The target is an EF-hand domain-containing protein from teleost fish.

Target sequence: MAELQPNFTGPIVKYSMSRLEKAIVSMVEVFEGYATKDDKNRQLSGTELAELMKKELASPEFHGKVEPAVLQEAMTNLDKNHDGEINFREFSMFLATLARGYYRARNKGKGNKGKPDKPE

Starting minibinder: SPELKEKEEAIEDMITMTKLFILFDTKDLKELRAELRQAPPSEIKRRRQLIRDIREDIQEIRELKEELRELKRELAEVRAQQ

A model of the two together, with the target as the first chain:
């Protein structure tokens, strides 16, 4: 559904979100959908995080990398006040870690294509 | 002071991120080593790529551990000023 929003910032232009904007919105919406406890201070319990991981990171590239033991240790590092829950800031750090891991995995096995070798 | 409290929280977040990077890279390294153990000797190109990937993970983990030590030192310094 396209919406035109006249405003003082420029010409009236029909916009669709970029791929990156959609990704950011999706991260927030996914968190909010699973962190249903206490609307004032949304936090994910360990159970809600496990459910989120199972449903939202089901593809082979992610599912095998977030085993229960790894997830438990990650929760220990994220849950600084040891109350068993994580807020959006902590969730964001976890997502960045997963994205970095995914990026690294995609570059493994490809060699040094497109990058000059450094002397060793 | 509010500046020192903000700096302390930022360092704590960086420590958490660095610990998570080490955790995931260590898991990846273990998987690569297992894959190398299973790769037939005749698969020369595959084995060479696995060795390169393993070396890269070892070096990255070493660098992250050095960064983690420095971050912990900085955290202690900031806490001592409060």
């Amino acid at each position: 559904m396209a919406e035109l929003q006249p405003n003082f910032t420029g010409p009236i232009v029909k916009y669709s979100m970029s791929r990156l904007e959609k990704a950011i919105v999706s991260m927030v919406e996914v968190f909010e959908g699973y962190a249903t406890k206490d609307d004032k201070n949304r936090q994910l319990s360990g159970t809600e995080l496990a459910e989120l991981m199972k449903k939202e990171l089901a593809s082979p590239e992610f599912h095998g990398k977030v085993e229960p033991a790894v997830l438990q240790e990650a929760m220990t590092n994220l849950d600084k006040n040891h109350d068993g829950e994580i807020n959006f800031r902590e969730f964001s750090m976890f997502l960045a870690t997963l994205a970095r891991g995914y990026y690294r995995a995609r570059n493994k096995g490809k060699g040094n294509k497109g990058k000059p070798d450094k002397p060793e | 002071s509010p500046e020192l409290k903000e700096k302390e929280e930022a360092i704590e977040d960086m420590i958490t991120m660095t610990k998570l990077f080490i955790l995931f890279d260590t898991k990846d390294l273990k998987e690569l080593r297992a894959e190398l153990r299973q790769a037939p000797p005749s698969e020369i190109k595959r084995r060479r790529q696995l060795i390169r990937d393993i070396r890269e993970d070892i070096q990255e983990i070493r660098e992250l551990k050095e960064e983690l030590r420095e971050l912990k030192r900085e955290l202690a310094e900031v806490r001592a000023q409060q």

Every structure and binding outcome here was computed, and none was measured in the lab.

The first trial made D53Q/D57A in the binder, and this variant was predicted to bind far less tightly than the start. On the binder's second helix, Asp53 had rested against the target's Lys108 and hydrogen-bonded to its Gly109 backbone, while Asp57 formed salt bridges with its Arg104 and Lys108. The variant could not be placed reliably, perhaps because it lacked acids to match this basic patch. The start remained the working design.

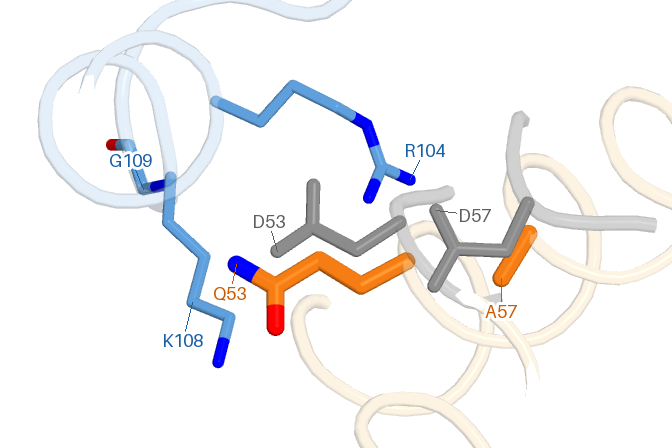
D53Q/D57A beside Arg104, Lys108 and Gly109, with old side chains gray, new ones orange and target residues blue. Each close-up shows one of several predicted models, with close polar atoms joined by dashes; the text goes by what most predictions agree on, which may be fewer bonds.

With E12K/D57L, the binder was expected to bind much more weakly. The backbone of its Glu12, on the first helix, had hydrogen-bonded to target Lys80. No dependable structure emerged, but the changes gave up the Asp57 salt bridges and may have set like charges together near Lys80.

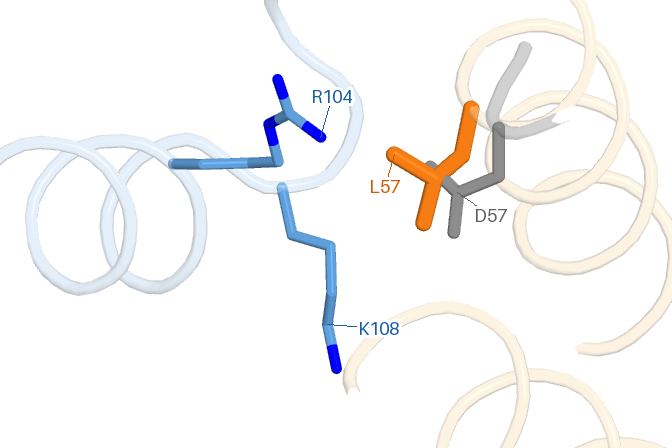
D57L with target Arg104 and Lys108.

When E12Q was modeled, the complex was about as stable as before, and the change was not kept. Binder Gln12 only grazed target Lys80, suggesting that neither the old charge nor the backbone hydrogen bond mattered much.

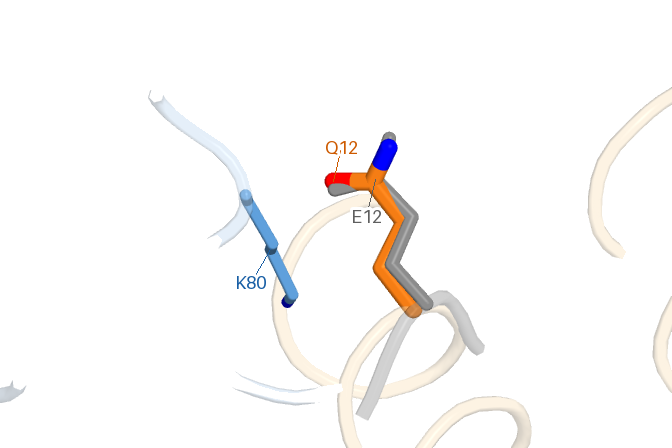
E12Q with target Lys80.

K45A/D53N brought no real gain or loss in predicted affinity and was also set aside. Binder position 45 had no lasting contact with the target in either form. Asn53 still leaned on target Lys108, and losing the hydrogen bond to Gly109 seemed to cost little.

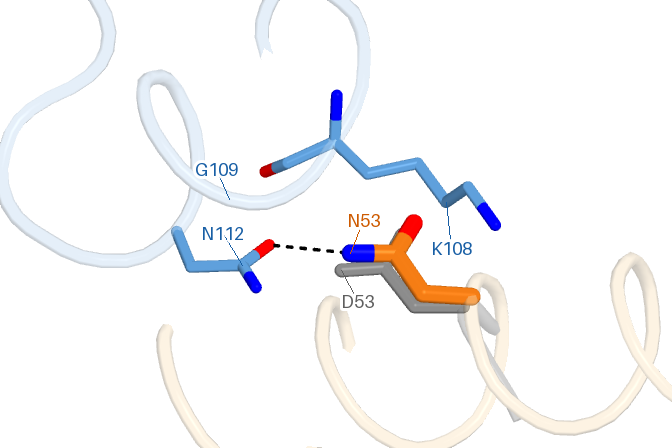
D53N with target Lys108, Gly109 and Asn112.

The Q49H/E60W variant was predicted to bind less tightly than the working design. On the binder's second helix, Gln49 had touched target Gly109 and hydrogen-bonded to the Gly111 backbone, while Glu60 paired with target Arg100 and lay against Arg104. The new contacts were uncertain, though trading a salt bridge for a bulky ring was a plausible cost.

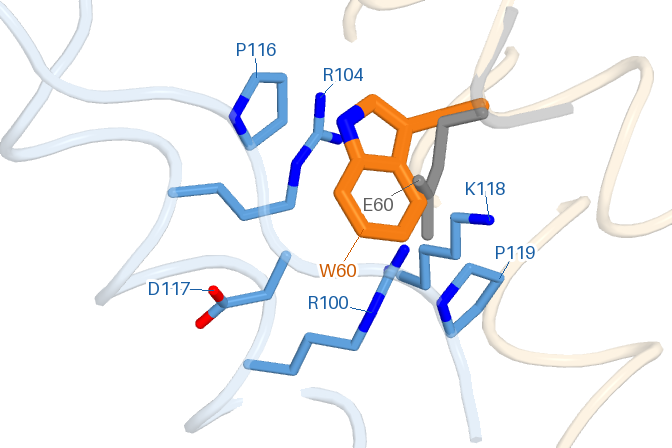
E60W with target residues including Arg100 and Arg104.

Given L20F alone, the binder was expected to hold the target less strongly. Its Leu20, on the first helix, had nestled among target Ala74, Leu78 and Thr97. The variant had no trustworthy placement, so a poor fit for the rigid aromatic ring is only an inference.

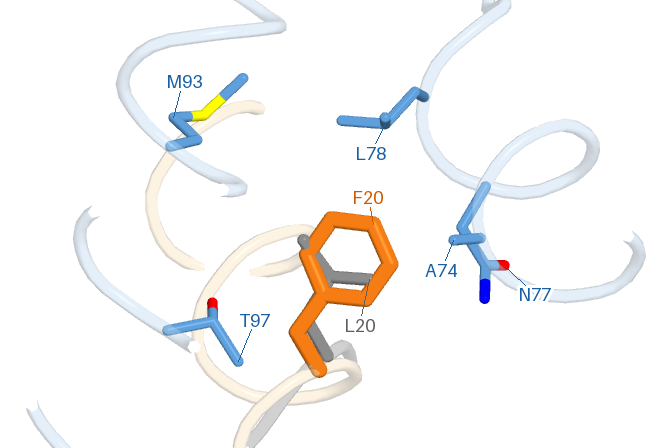
L20F among target residues including Ala74, Leu78 and Thr97.

Modeling L23P/K27Q greatly destabilized the complex. Binder Leu23 had covered target Val70, Glu73 and Ala74, and binder Lys27 had touched Val70 and formed a salt bridge with target Glu67. No clear arrangement replaced these contacts. Proline cannot donate a backbone hydrogen bond and may have distorted the first helix, though its effect was not isolated.

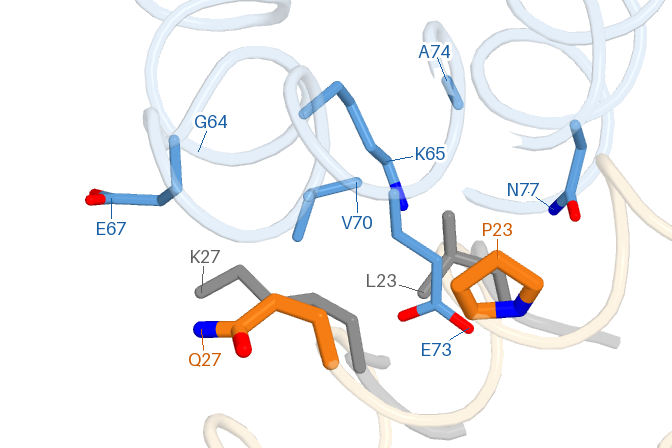
L23P/K27Q with target residues including Glu67, Val70, Glu73 and Ala74.

As a result of Q49Y/D53E, predicted affinity fell. The binder's Gln49 and Asp53 had hydrogen-bonded to the target backbone at Gly111 and Gly109. Larger side chains may have suited that stretch poorly, but the modeled complex was too uncertain to tell.

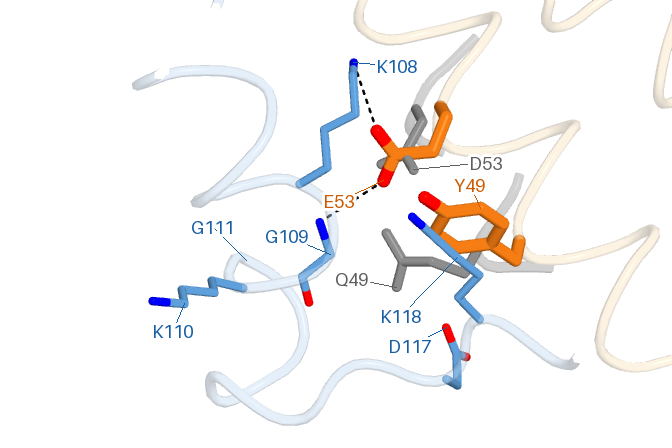
Q49Y/D53E with target residues including Lys108, Gly109 and Gly111.

The T16A/D57T variant bound less tightly in the prediction, with no well-defined position on the target. Binder Thr16 had sat against target Leu78 and Met93. Alanine offers less surface there, and threonine at 57 cannot form salt bridges, so either change could have contributed.

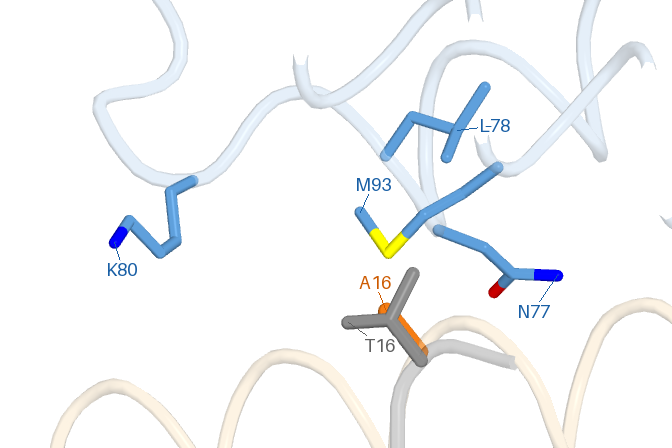
T16A with target Asn77, Leu78, Lys80 and Met93.

With D13W/D57A, binding was expected to be far weaker. Binder Asp13 had formed salt bridges with target Lys80 and Arg89 and touched Met93. The new contacts could not be established, but stripping acids from both helices probably left two basic patches poorly matched.

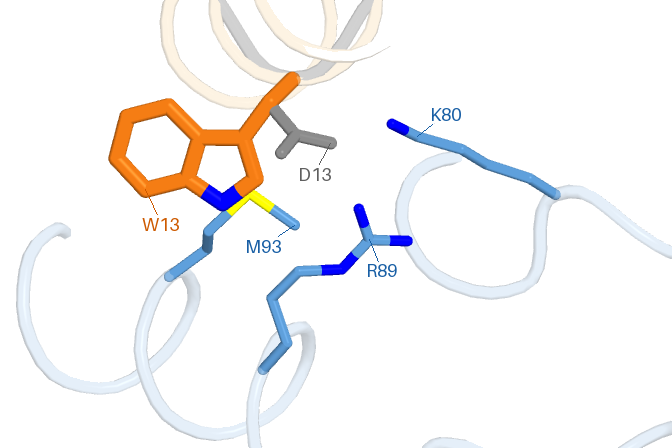
D13W, laid onto the earlier design's pose, with target Lys80, Arg89 and Met93.

When L20M/K27V was modeled, the complex was stabilized, and this became the working design. Binder Met20 kept leucine's partners and also reached target Asn77 and Phe94, perhaps because a flexible chain could fit where phenylalanine could not. Binder Val27 gave up the salt bridge to target Glu67 and settled against Gly64 and Val70. Elsewhere, binder Met17 picked up target Thr97, while binder Asp28 lost its bridge to Lys108. Neither change could be credited alone.

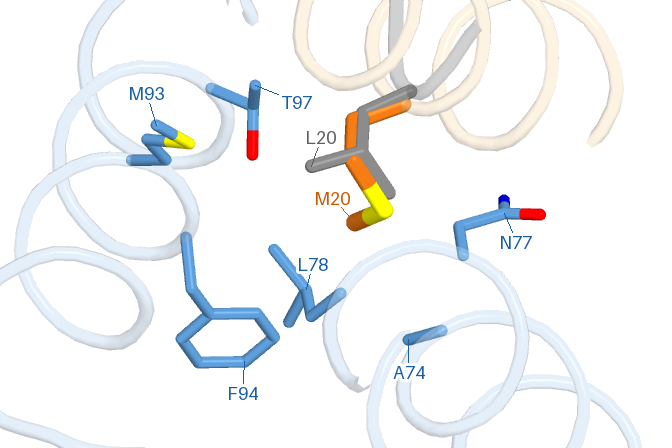
L20M among target Ala74, Asn77, Leu78, Met93, Phe94 and Thr97.

K19T/D57Y lowered predicted affinity relative to this new working design. Binder Thr19 removed a positive charge near target Lys80 but hardly reached Asn77, which the lysine had lain against. Binder Tyr57 still touched Arg104 and Lys108 without the salt bridges, hinting that contact alone could not replace charge there.

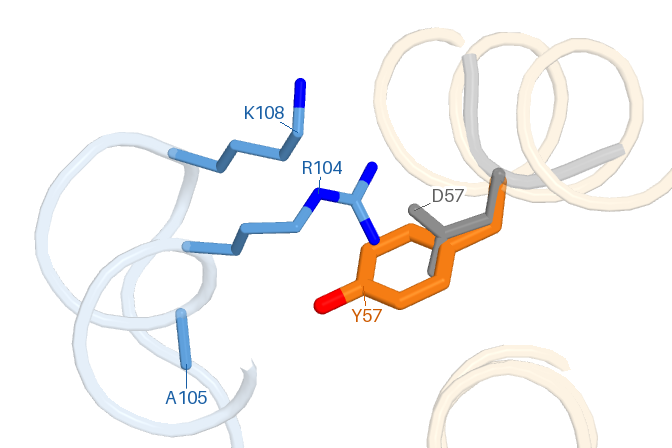
D57Y with target Arg104, Ala105 and Lys108.

The D53N variant was predicted to bind about as tightly as the working design and was not adopted. Aspartate and asparagine both rested on target Lys108, so the charge at this binder position appeared dispensable.

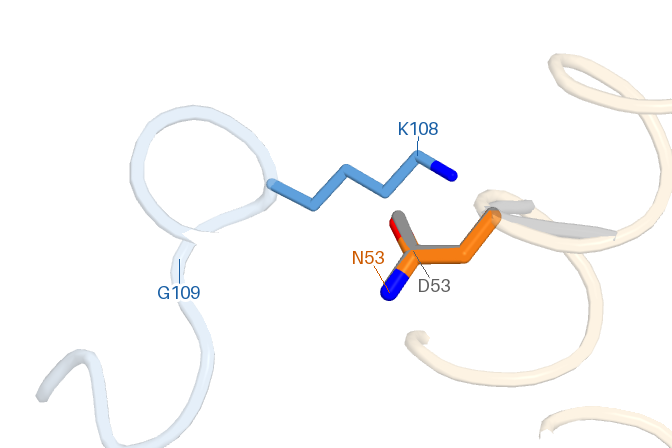
D53N with target Lys108 and Gly109.

Given F24W, the binder was expected to bind more strongly, and the change was carried forward. Its Phe24, on the first helix, had sat among target Lys65, Val70, Phe94, Thr97 and Leu98. Tryptophan kept them all and added a hydrogen bond to Thr97, so its ring NH probably suited the polar spot in this largely hydrophobic pocket. Binder Asp28 also switched its salt bridge from Lys65 to Lys108.

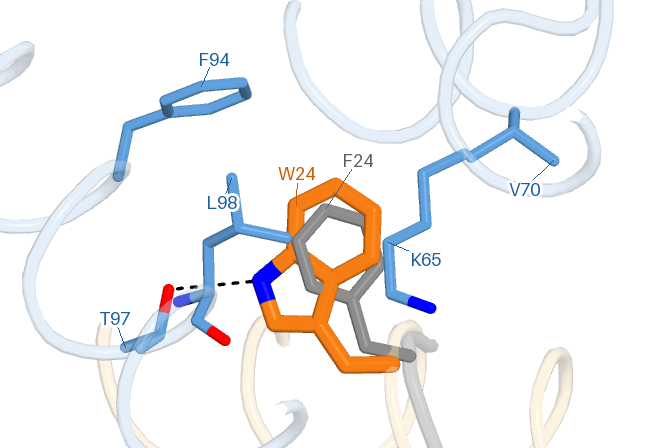
F24W among target Lys65, Val70, Phe94, Thr97 and Leu98.

Modeling T16Y/D53F left the stability of the complex about the same, and the working design stood. Binder Tyr16 added target Phe94 to its contacts with Leu78 and Met93, and binder Phe53 stayed on Lys108. Any benefit may have been offset as the binder's Met20 lost touch with Leu78 and its Trp24 with Val70.

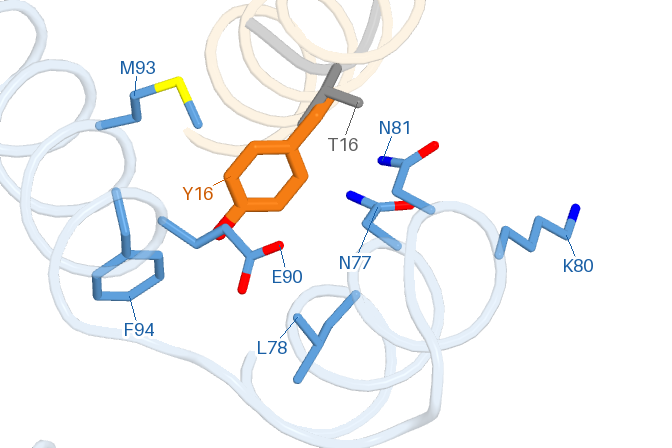
T16Y with target residues including Leu78, Met93 and Phe94.

As a result of L32W/D53N, predicted affinity rose, and both changes entered the working design. Binder Leu32 had by then no consistent target contact, whereas the larger Trp32 reached from the first helix to target Ala105 and Lys108. Asn53 stayed against Lys108. The binder's Val27 gained contact with target Lys65, its Asp28 switched back to that lysine, and its Glu56 paired with Lys108. Since D53N alone had been neutral in an earlier design, tryptophan was the likelier source of the gain.

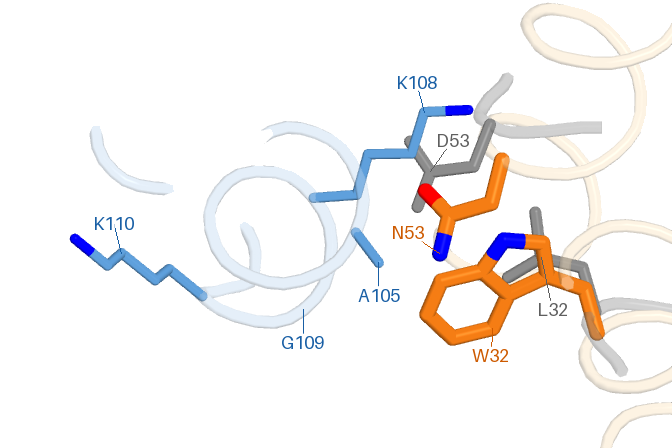
L32W/D53N with target Ala105, Lys108, Gly109 and Lys110.

The W24F/N53E variant was predicted to bind far less tightly. Binder Phe24 kept the pocket contacts but lost the hydrogen bond to target Thr97, and binder Glu53 only brushed Lys108 and Gly109. The binder's Val27, Trp32 and Glu60 also slipped off target Lys65, Ala105 and Arg104, respectively. Both changes may have contributed to this wider loosening.

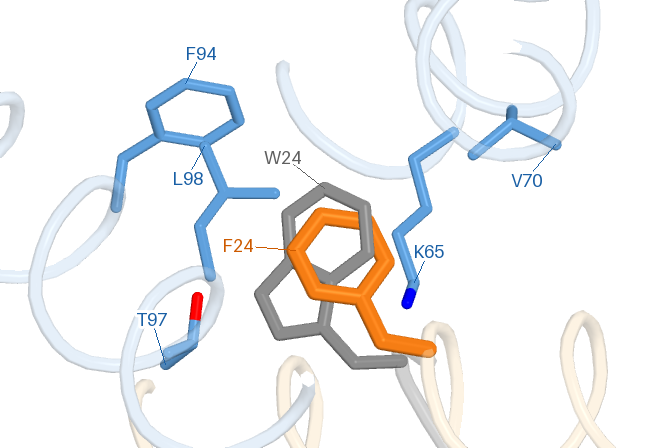
W24F among target Lys65, Val70, Phe94, Thr97 and Leu98.

With D25G, the binder was expected to bind less strongly, and the change was dropped. Its Asp25 had linked the first helix to target Arg100 and Arg104 through salt bridges, while glycine made no lasting contact. Binder Asp57 also lost its bridge to Arg104, and binder Glu60 left Arg100 for Arg104 and Lys108. That reshuffling apparently did not compensate, and glycine may have loosened the helix too.

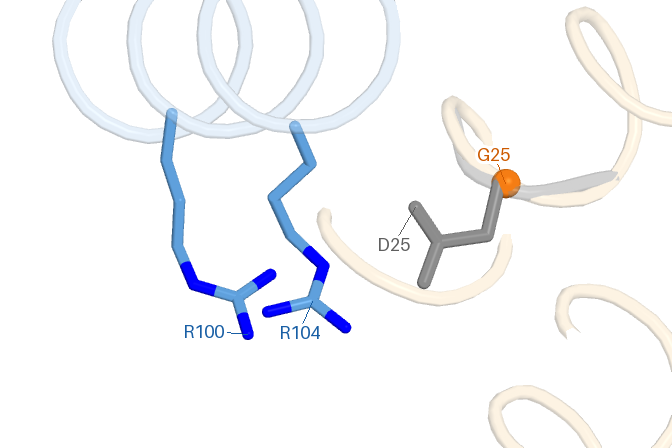
D25G with target Arg100 and Arg104.

The best design overall carried L20M/F24W/K27V/L32W/D53N and was predicted to bind far more tightly than the start, with a confidently modeled interface.

Final sequence: SPELKEKEEAIEDMITMTKMFILWDTVDLKEWRAELRQAPPSEIKRRRQLIRNIREDIQEIRELKEELRELKRELAEVRAQQ

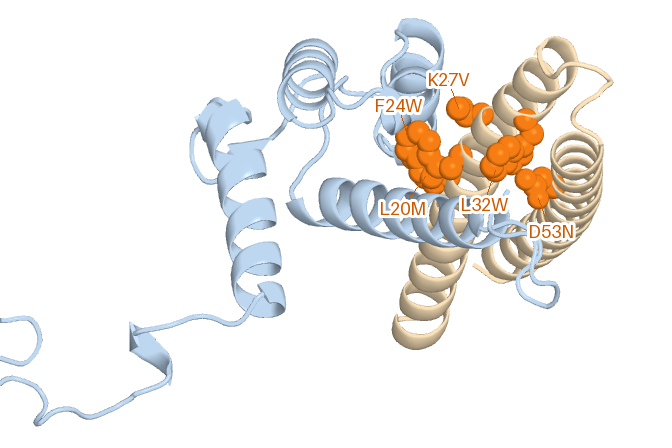
The final complex, with the target pale blue, the binder pale orange and side chains that differ from the start as orange spheres.

Against this target, the predictions favor a helix that lays binder positions 16, 17, 20, 21, 23, 24 and 27 along the largely hydrophobic surface around target Val70, Leu78, Met93, Phe94 and Thr97. Tryptophan at 24, which both packs and hydrogen-bonds, has the most direct support. Flexible methionine at 20 and valine at 27 are favored as a pair, and tryptophan at 32 probably helps by reaching target Ala105 and Lys108.

Around that core, the predictions favor acids facing the target's lysines and arginines. Binder Asp25 is the clearest case. Every replacement of Asp57 also fared worse, as did those of Asp13 and Glu60, though always alongside another change. Position 53 tolerates neutral side chains, but both variants with glutamate there lost predicted affinity. The models also argue against phenylalanine at 20, glycine at 25 and probably proline within the contact helix.